# Designing a nanobody against a dephospho-CoA kinase

The target, a TACK-group archaeal dephospho-CoA kinase, has this sequence: MYENIVRYRYVALLGLPGSGKDVAADIISKELGFCQIRMSEVLSSYLSELGVVPTRESLREHGIRLRKEKGPQIIADLTYQRIIKEKAPGFVINGIRNIEEVDFFREKFGDDFISIAIYSPRKLRYLRLVQRNRSGFDRKDYRSFLRDDRVEVELFGLGNAIALADELIVNDGSIEDLKKSLLRILLI

The starting binder is a 122-residue nanobody: QVQLVESGGGLVQAGASLRLSCAASGSLLTLGNGVMGWYRQAPGKQRELVAAIIIGTGRTNYADSVKGRFTISRDRAKNMVYLQMNSLKPEDTAVYYCNFRLRSYLLEYNSWGQGTQVTVSS

Structure prediction before any mutation:
Amino acid sequence: MYENIVRYRYVALLGLPGSGKDVAADIISKELGFCQIRMSEVLSSYLSELGVVPTRESLREHGIRLRKEKGPQIIADLTYQRIIKEKAPGFVINGIRNIEEVDFFREKFGDDFISIAIYSPRKLRYLRLVQRNRSGFDRKDYRSFLRDDRVEVELFGLGNAIALADELIVNDGSIEDLKKSLLRILLI
Amino acid sequence: QVQLVESGGGLVQAGASLRLSCAASGSLLTLGNGVMGWYRQAPGKQRELVAAIIIGTGRTNYADSVKGRFTISRDRAKNMVYLQMNSLKPEDTAVYYCNFRLRSYLLEYNSWGQGTQVTVSS
Repeated sequence: MYENIVRYRYVALLGLPGSGKDVAADIISKELGFCQIRMSEVLSSYLSELGVVPTRESLREHGIRLRKEKGPQIIADLTYQRIIKEKAPGFVINGIRNIEEVDFFREKFGDDFISIAIYSPRKLRYLRLVQRNRSGFDRKDYRSFLRDDRVEVELFGLGNAIALADELIVNDGSIEDLKKSLLRILLI
Repeated sequence: QVQLVESGGGLVQAGASLRLSCAASGSLLTLGNGVMGWYRQAPGKQRELVAAIIIGTGRTNYADSVKGRFTISRDRAKNMVYLQMNSLKPEDTAVYYCNFRLRSYLLEYNSWGQGTQVTVSS
């Protein structure tokens, strides 16, 4: 039996809602012992320190405002500050919204950084979101899904980040298929 | 695409040191996510990983049996990978192979050298 090498210590996951990027992040955390950093939680902590109550809408609106006022990479910078204080064998960064945030992390981590896009067909993503039925943050009807989907691409620029990712995984099969694809990229 | 040539093998006594070299050439070597490594195969045994190094980061990994005794290193300018083997034991006797590996979602490339014999006498 040979030992596996972790090829990258800093893994950015990109994907539209329902793509399976959260499942991918959990797989990486479990299999590699990586610390998962969610940029929405970094933003939520920052806003809470300023006295803002974090809701899905307040996080979205303040995220937009901060990126406009302080630059598109501002939340990535806050995330980086969290990462350098944390001791872990590696990190999976979830919740990236634009290519400028990816560029920021690549600048900081160099060859030890990879961006992986998790793609699933649009109808499959909708069915997954409906099946999860999460309260407080997800809208259930198809019209709302289509609107949110376009916002992620058009307003936040997530489409550019996905198109320019280092790797692309099509997630239209089992969790085991996704796991095999992730480990093929991240291990020797 | 990637050719690997090992050198530095030989016969030494237990406790001695030996340095293996691997000269690499080819178009895929410019990719920073490539991994170079040393494997060994003793007679009647399966080939096993000894040490590996990620070209872009320099991060290394070692088999438990060689930790603290062997050091893998690279010279990117010369496209060389080295294995410094100290405190050699008869159990280290094997053919040592240099390996280059590049893996992505859609691509898997693996190249091996022809091997160099290391024999450690008691």

Each chain is numbered sequentially, without an antibody numbering scheme. All structures and outcomes here are computed predictions, and none comes from an experiment.

The site brings together the two ends of the target chain. The nanobody's first two binding loops, CDR1 and CDR2, face the target's N-terminal segment, including Ile5, Arg7 and Arg9, and its loop residue Asp112. CDR3 lies against the target's strand at Glu167 to Ile169, a helix bearing Ser181, Arg184 and Ile185, and the terminal Ile188.

Each variant is made from the best design so far, called the incumbent, and compared with it. Mutations are always in the binder.

## Variant 1: positions 59 and 107

The mutations are arginine 59 to lysine in CDR2 and leucine 107 to aspartate in CDR3. Arg59 forms a salt bridge with target Asp112, hydrogen-bonds to the backbone of target Val6 and Arg7, and rests against the like-charged Arg9. Leu107 only grazes target Arg184.

In this variant, predicted recognition of the target is poorer, and the starting design stays. No reliable pose emerges. Lysine keeps the charge but lacks arginine's broad array of hydrogen-bond donors, which may matter here, although Asp107 could also be responsible.

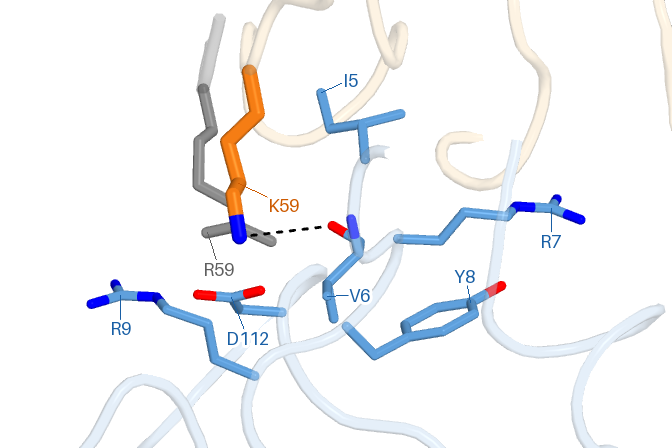
Arginine 59 to lysine near target Val6, Arg7, Arg9 and Asp112, with the old side chain gray, the new one orange and the target blue. Dashes in these pictures mark polar contacts in a single prediction; a bond that most other predictions lack is treated as absent in the text.

## Variant 2: positions 103 and 107

Arginine 103 to tyrosine is paired with leucine 107 to lysine, both in CDR3. Arg103 lies against target Arg184 and Ile188, hydrogen-bonds to the backbone of target Leu187 and Ile188, and bonds to target Arg7 through its own backbone. Leu107 sits at the fringe, by target Arg184.

Set against the incumbent, the variant is predicted to bind less well and is dropped. Its position on the target is uncertain. A rigid ring may be unable to reproduce arginine's bonds to the chain end, and Lys107 adds positive charge near target Arg184. The two effects cannot be separated.

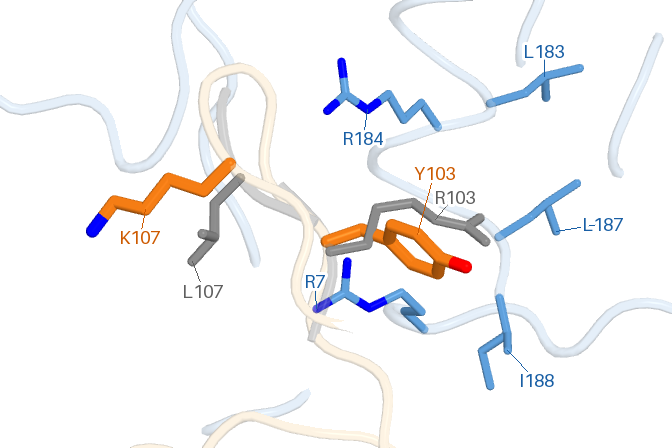
Arginine 103 to tyrosine and leucine 107 to lysine, with target Arg7, Arg184, Leu187 and Ile188.

## Variant 3: position 105

The mutation is tyrosine 105 to arginine. This CDR3 ring nestles among target Leu168, Ile169, Ser181 and Ile185, while its backbone hydrogen-bonds to target Glu167 and Arg184.

The variant's engagement with the target likely fades, so the incumbent stands. No dependable complex is modelled. The largely hydrophobic patch between strand and helix probably suits an aromatic ring better than a flexible, charged side chain.

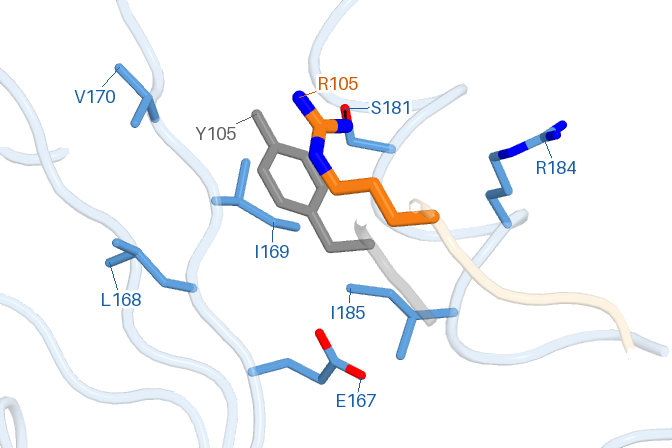
Tyrosine 105 to arginine among target Leu168, Ile169, Ser181 and Ile185.

## Variant 4: positions 32 and 54

This variant combines glycine 32 to serine in CDR1 with isoleucine 54 to valine in CDR2. Gly32 scarcely reaches target Asp111, and Ile54 leans on target Arg7.

Predicted recognition of the target is better, and the variant becomes the incumbent. Ser32 now meets target Asp111 and hydrogen-bonds to it, while Val54 touches both Arg7 and Ile188 of the target. A hydroxyl is a natural partner for a carboxylate, and the smaller valine may let the surfaces settle closer. Either mutation, or both, could explain the gain.

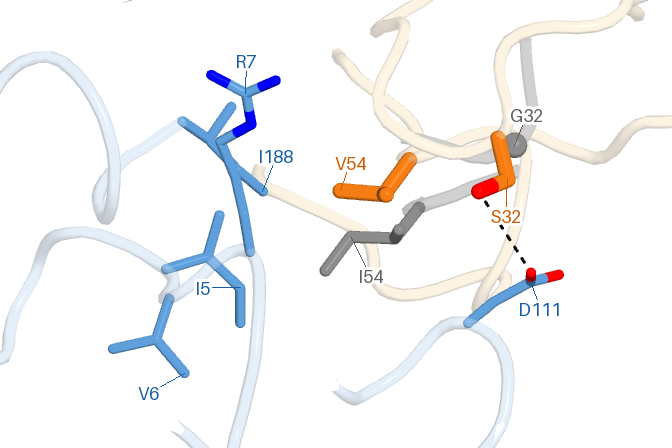
Glycine 32 to serine and isoleucine 54 to valine, with target Arg7, Asp111 and Ile188.

## Variant 5: positions 101 and 105

The CDR3 mutations are arginine 101 to lysine and tyrosine 105 to aspartate. Arg101 brushes target Ile188. Tyr105 covers the patch around target Leu168 and Ile185, and here hydrogen-bonds to the backbone of target Val170.

Compared with the incumbent, predicted binding is far inferior, and both mutations are discarded. The binder has no well-defined placement. As in variant 3, a charge replaces a ring on a nonpolar surface, which makes Asp105 the likelier cause, though Lys101 may contribute.

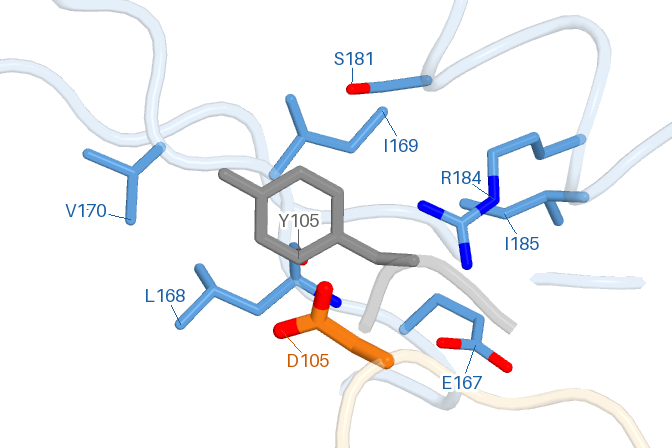
Tyrosine 105 to aspartate beside target Leu168, Ile169, Val170 and Ile185.

## Variant 6: position 104

The mutation is serine 104 to tyrosine. Ser104, in CDR3, hydrogen-bonds to target Arg184 through its backbone.

Engagement with the target likely fades sharply, and serine is kept. No trustworthy pose is obtained. Tyrosine could in principle make the same backbone bond, so the inference is that its bulk crowds the interface or distorts the loop.

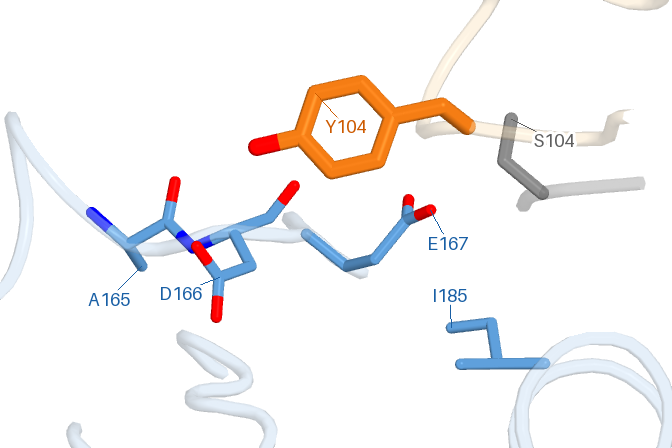
Serine 104 to tyrosine, superimposed on the incumbent's pose, near target Ala165, Asp166, Glu167 and Ile185.

## Variant 7: positions 35 and 56

Valine 35 to methionine in CDR1 accompanies glycine 56 to arginine in CDR2. Val35 lightly touches target Arg7 and Ile188, and Gly56 just reaches target Asp111.

In this variant, predicted recognition is much poorer, and the incumbent is unchanged. The complex cannot be modelled with confidence. Both mutations lengthen side chains where room may be scarce, and losing glycine could also strain CDR2. A nearby aspartate evidently does not guarantee that an added arginine will help.

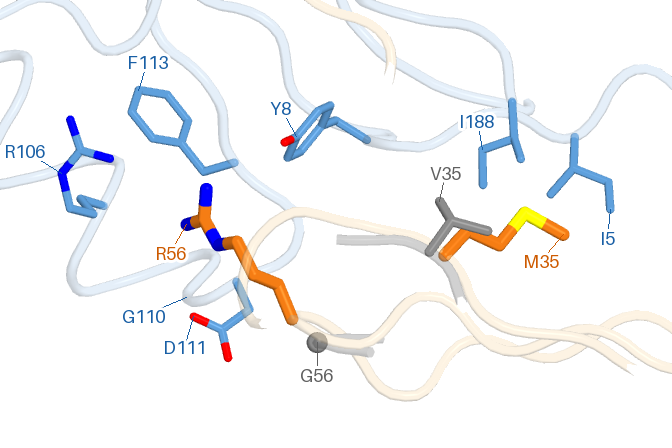
Valine 35 to methionine and glycine 56 to arginine, with target residues including Tyr8, Asp111 and Ile188.

## Variant 8: position 57

The mutation is threonine 57 to valine, which exchanges a hydroxyl for a methyl group. Thr57, in CDR2, rests against target Asp111 and Asp112.

The variant's predicted binding is indistinguishable from the incumbent's, and threonine stays. Val57 touches the same aspartates, while contact with target Ile188 is gained by binder Arg101 and lost by binder Val54. Shape seems to matter more than the hydroxyl at position 57.

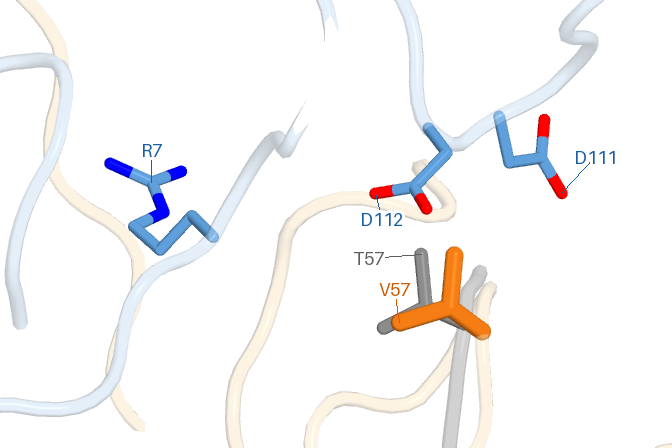
Threonine 57 to valine, with target Arg7, Asp111 and Asp112.

## Variant 9: position 104

The mutation is serine 104 to aspartate, placing a negative charge on the residue whose backbone bonds to target Arg184.

Engagement likely weakens greatly, and the mutation is not kept. The binding geometry is unresolved. Repulsion from the nearby target Asp166 and Glu167 is plausible, but neutral tyrosine also fares badly. The explanation covering both is that this position needs a small, uncharged residue.

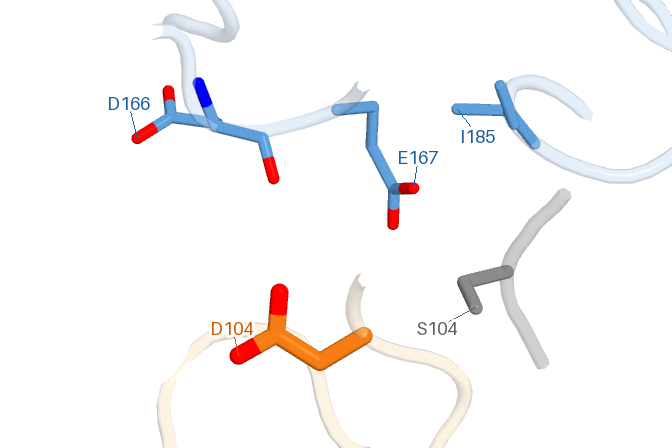
Serine 104 to aspartate, superimposed on the incumbent's pose, near target Asp166, Glu167 and Ile185.

## Variant 10: position 61

The mutation is asparagine 61 to tyrosine. Asn61, in CDR2, lies against target Ile5.

Predicted recognition is intact but no better, so the incumbent remains. Tyr61 also lies against target Ile5 and finds no new partner. The position apparently has room for a large side chain, but size alone adds little.

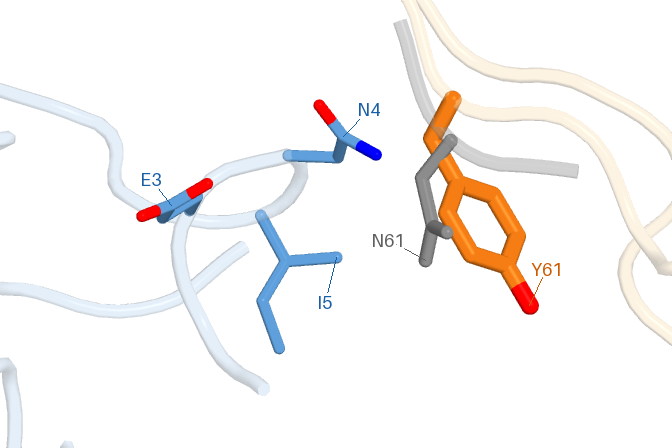
Asparagine 61 to tyrosine beside target Glu3, Asn4 and Ile5.

## Variant 11: positions 61 and 106

The mutations are asparagine 61 to arginine and, in CDR3, leucine 106 to arginine. Asn61 touches target Ile5, whereas Leu106 has no consistent contact with the target.

Set against the incumbent, the variant's predicted binding is far superior, and it takes over with both mutations. Arg61 keeps the contact with target Ile5 and extends to target Ile188, lying against it and hydrogen-bonding to its backbone. Arg106 only skims target Arg184. A long side chain with a donor at its tip may suit position 61 because it can span both ends of the target chain, but this variant does not isolate its share of the gain.

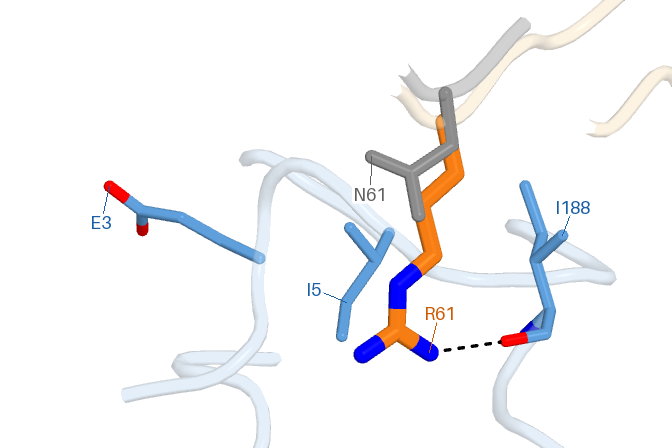
Asparagine 61 to arginine, with target Glu3, Ile5 and Ile188.

## Variant 12: position 106

The mutation is arginine 106 to glutamine, which removes the charge from a residue in marginal contact with target Arg184.

Engagement with the target likely fades, and arginine is retained. Gln106 makes the same faint contact, so the contacts do not explain the loss. The result does suggest that Arg106 contributes something, and that variant 11 should not be credited to Arg61 alone.

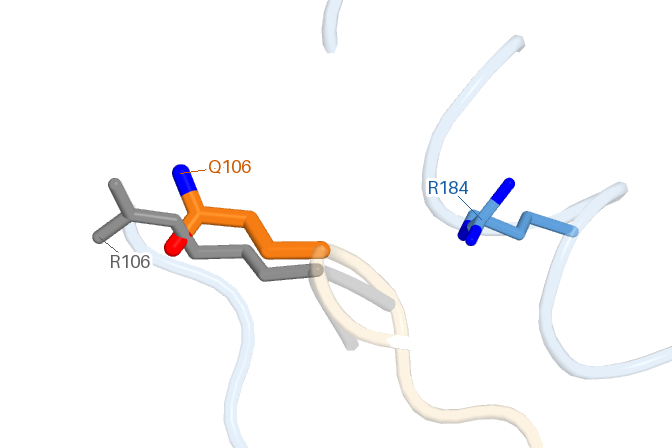
Arginine 106 to glutamine near target Arg184.

## Variant 13: positions 32 and 60

Serine 32 to proline is combined with threonine 60 to alanine in CDR2. In the current incumbent's model, Ser32 only grazes target Asp111, and Thr60 brushes target Asn4 and Ile188.

Predicted recognition is essentially unchanged, and neither mutation is carried forward. Pro32 sits against target Asp111, and Ala60 lightly touches target Ile5. Binder Arg59 trades its packing on target Val6 for Ile5 and gains a bond to the backbone of target Arg7, while framework Leu49 meets target Tyr2. These shifts may cancel, and the hydroxyl at position 32 appears dispensable in this setting.

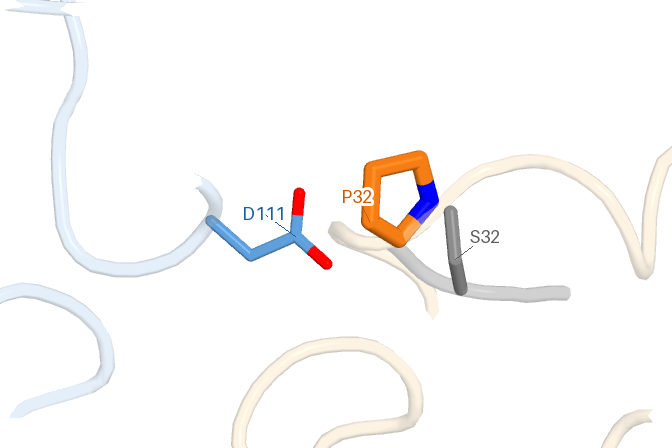
Serine 32 to proline beside target Asp111.

## Variant 14: positions 54 and 59

The mutations are valine 54 to arginine and arginine 59 to glutamate. Val54 sits against target Arg7 and Ile188. Arg59 pairs with target Asp112, bonds to the backbone of target Val6, and touches target Val6, Arg9 and Ile188.

Measured against the incumbent's prediction, computed binding is far inferior, and the variant is dropped. No credible pose results. Glu59 might complement target Arg9, but it would face Asp112 with a like charge, and Arg54 would bring bulk and positive charge up to target Arg7. Either could be decisive.

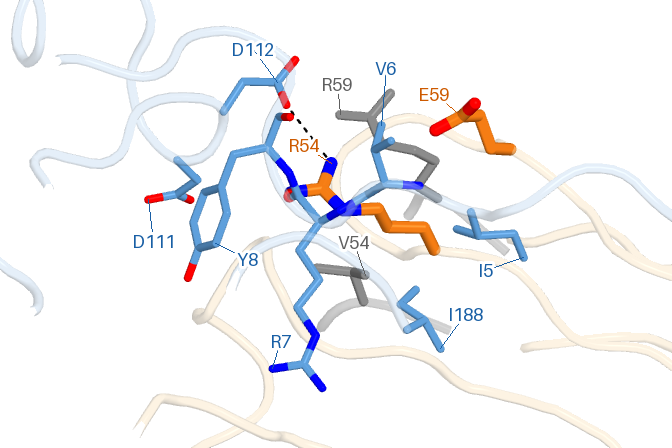
Valine 54 to arginine and arginine 59 to glutamate, with target Val6, Arg7, Asp112 and Ile188.

## Variant 15: position 35

The mutation is valine 35 to threonine. Val35, in CDR1, makes a nonpolar contact with target Arg7.

Engagement with the target likely intensifies, and the variant becomes the incumbent. Thr35 hydrogen-bonds to target Arg7, although binder Arg59 no longer rests on target Val6. Threonine probably helps by offering a polar partner within valine's compact outline, unlike the longer methionine of variant 7.

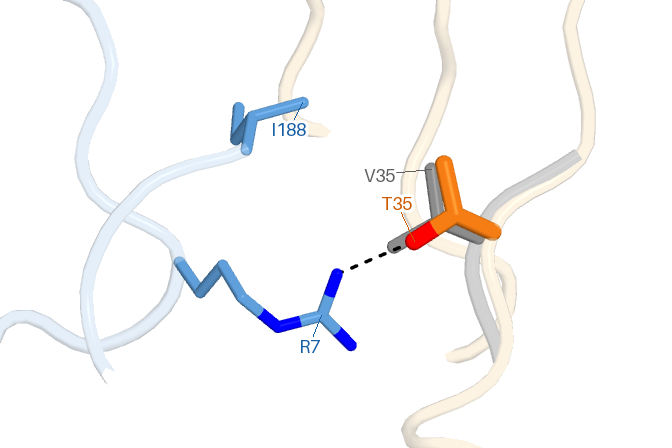
Valine 35 to threonine, with target Arg7 and Ile188.

## The final design

Variant 15 is the best design overall, with this sequence: QVQLVESGGGLVQAGASLRLSCAASGSLLTLSNGTMGWYRQAPGKQRELVAAIVIGTGRTRYADSVKGRFTISRDRAKNMVYLQMNSLKPEDTAVYYCNFRLRSYRLEYNSWGQGTQVTVSS

It carries glycine 32 to serine, valine 35 to threonine, isoleucine 54 to valine, asparagine 61 to arginine and leucine 106 to arginine. Its interface is modelled with confidence, and its predicted binding is far better than that of the starting design.

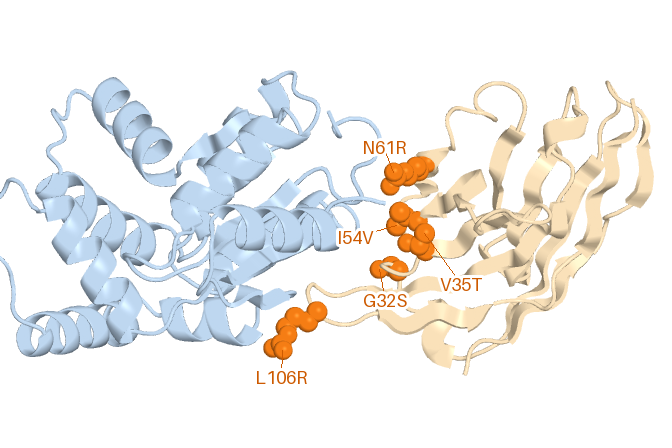
The final complex, with the target pale blue, the binder pale orange and the side chains that differ from the start as orange spheres.

## What this target wants from a binder

In CDR3, the predictions favor an aromatic ring at 105 over target Leu168, Ile169 and Ile185, beside a small, neutral serine at 104. The backbones of both binder residues bond to target Arg184, which also forms a salt bridge with binder Glu108. Arginine is preferred to glutamine at 106, for reasons the contacts leave open.

In CDR1 and CDR2, they favor compact residues around target Arg7, with a hydroxyl at 35 and a small hydrophobe at 54. The best design also has Arg59 paired with target Asp112 and Arg61 reaching target Ile5 and Ile188, although the evidence for positions 54, 59 and 61 rests largely on paired mutations. Positions 32, 57 and 60 appear more tolerant.

The predictions argue most directly against charge at 105 and against bulk or negative charge at 104. With less certainty, they also discourage long side chains at 35, 54 and 56, and replacement of the arginines at 59 and 103.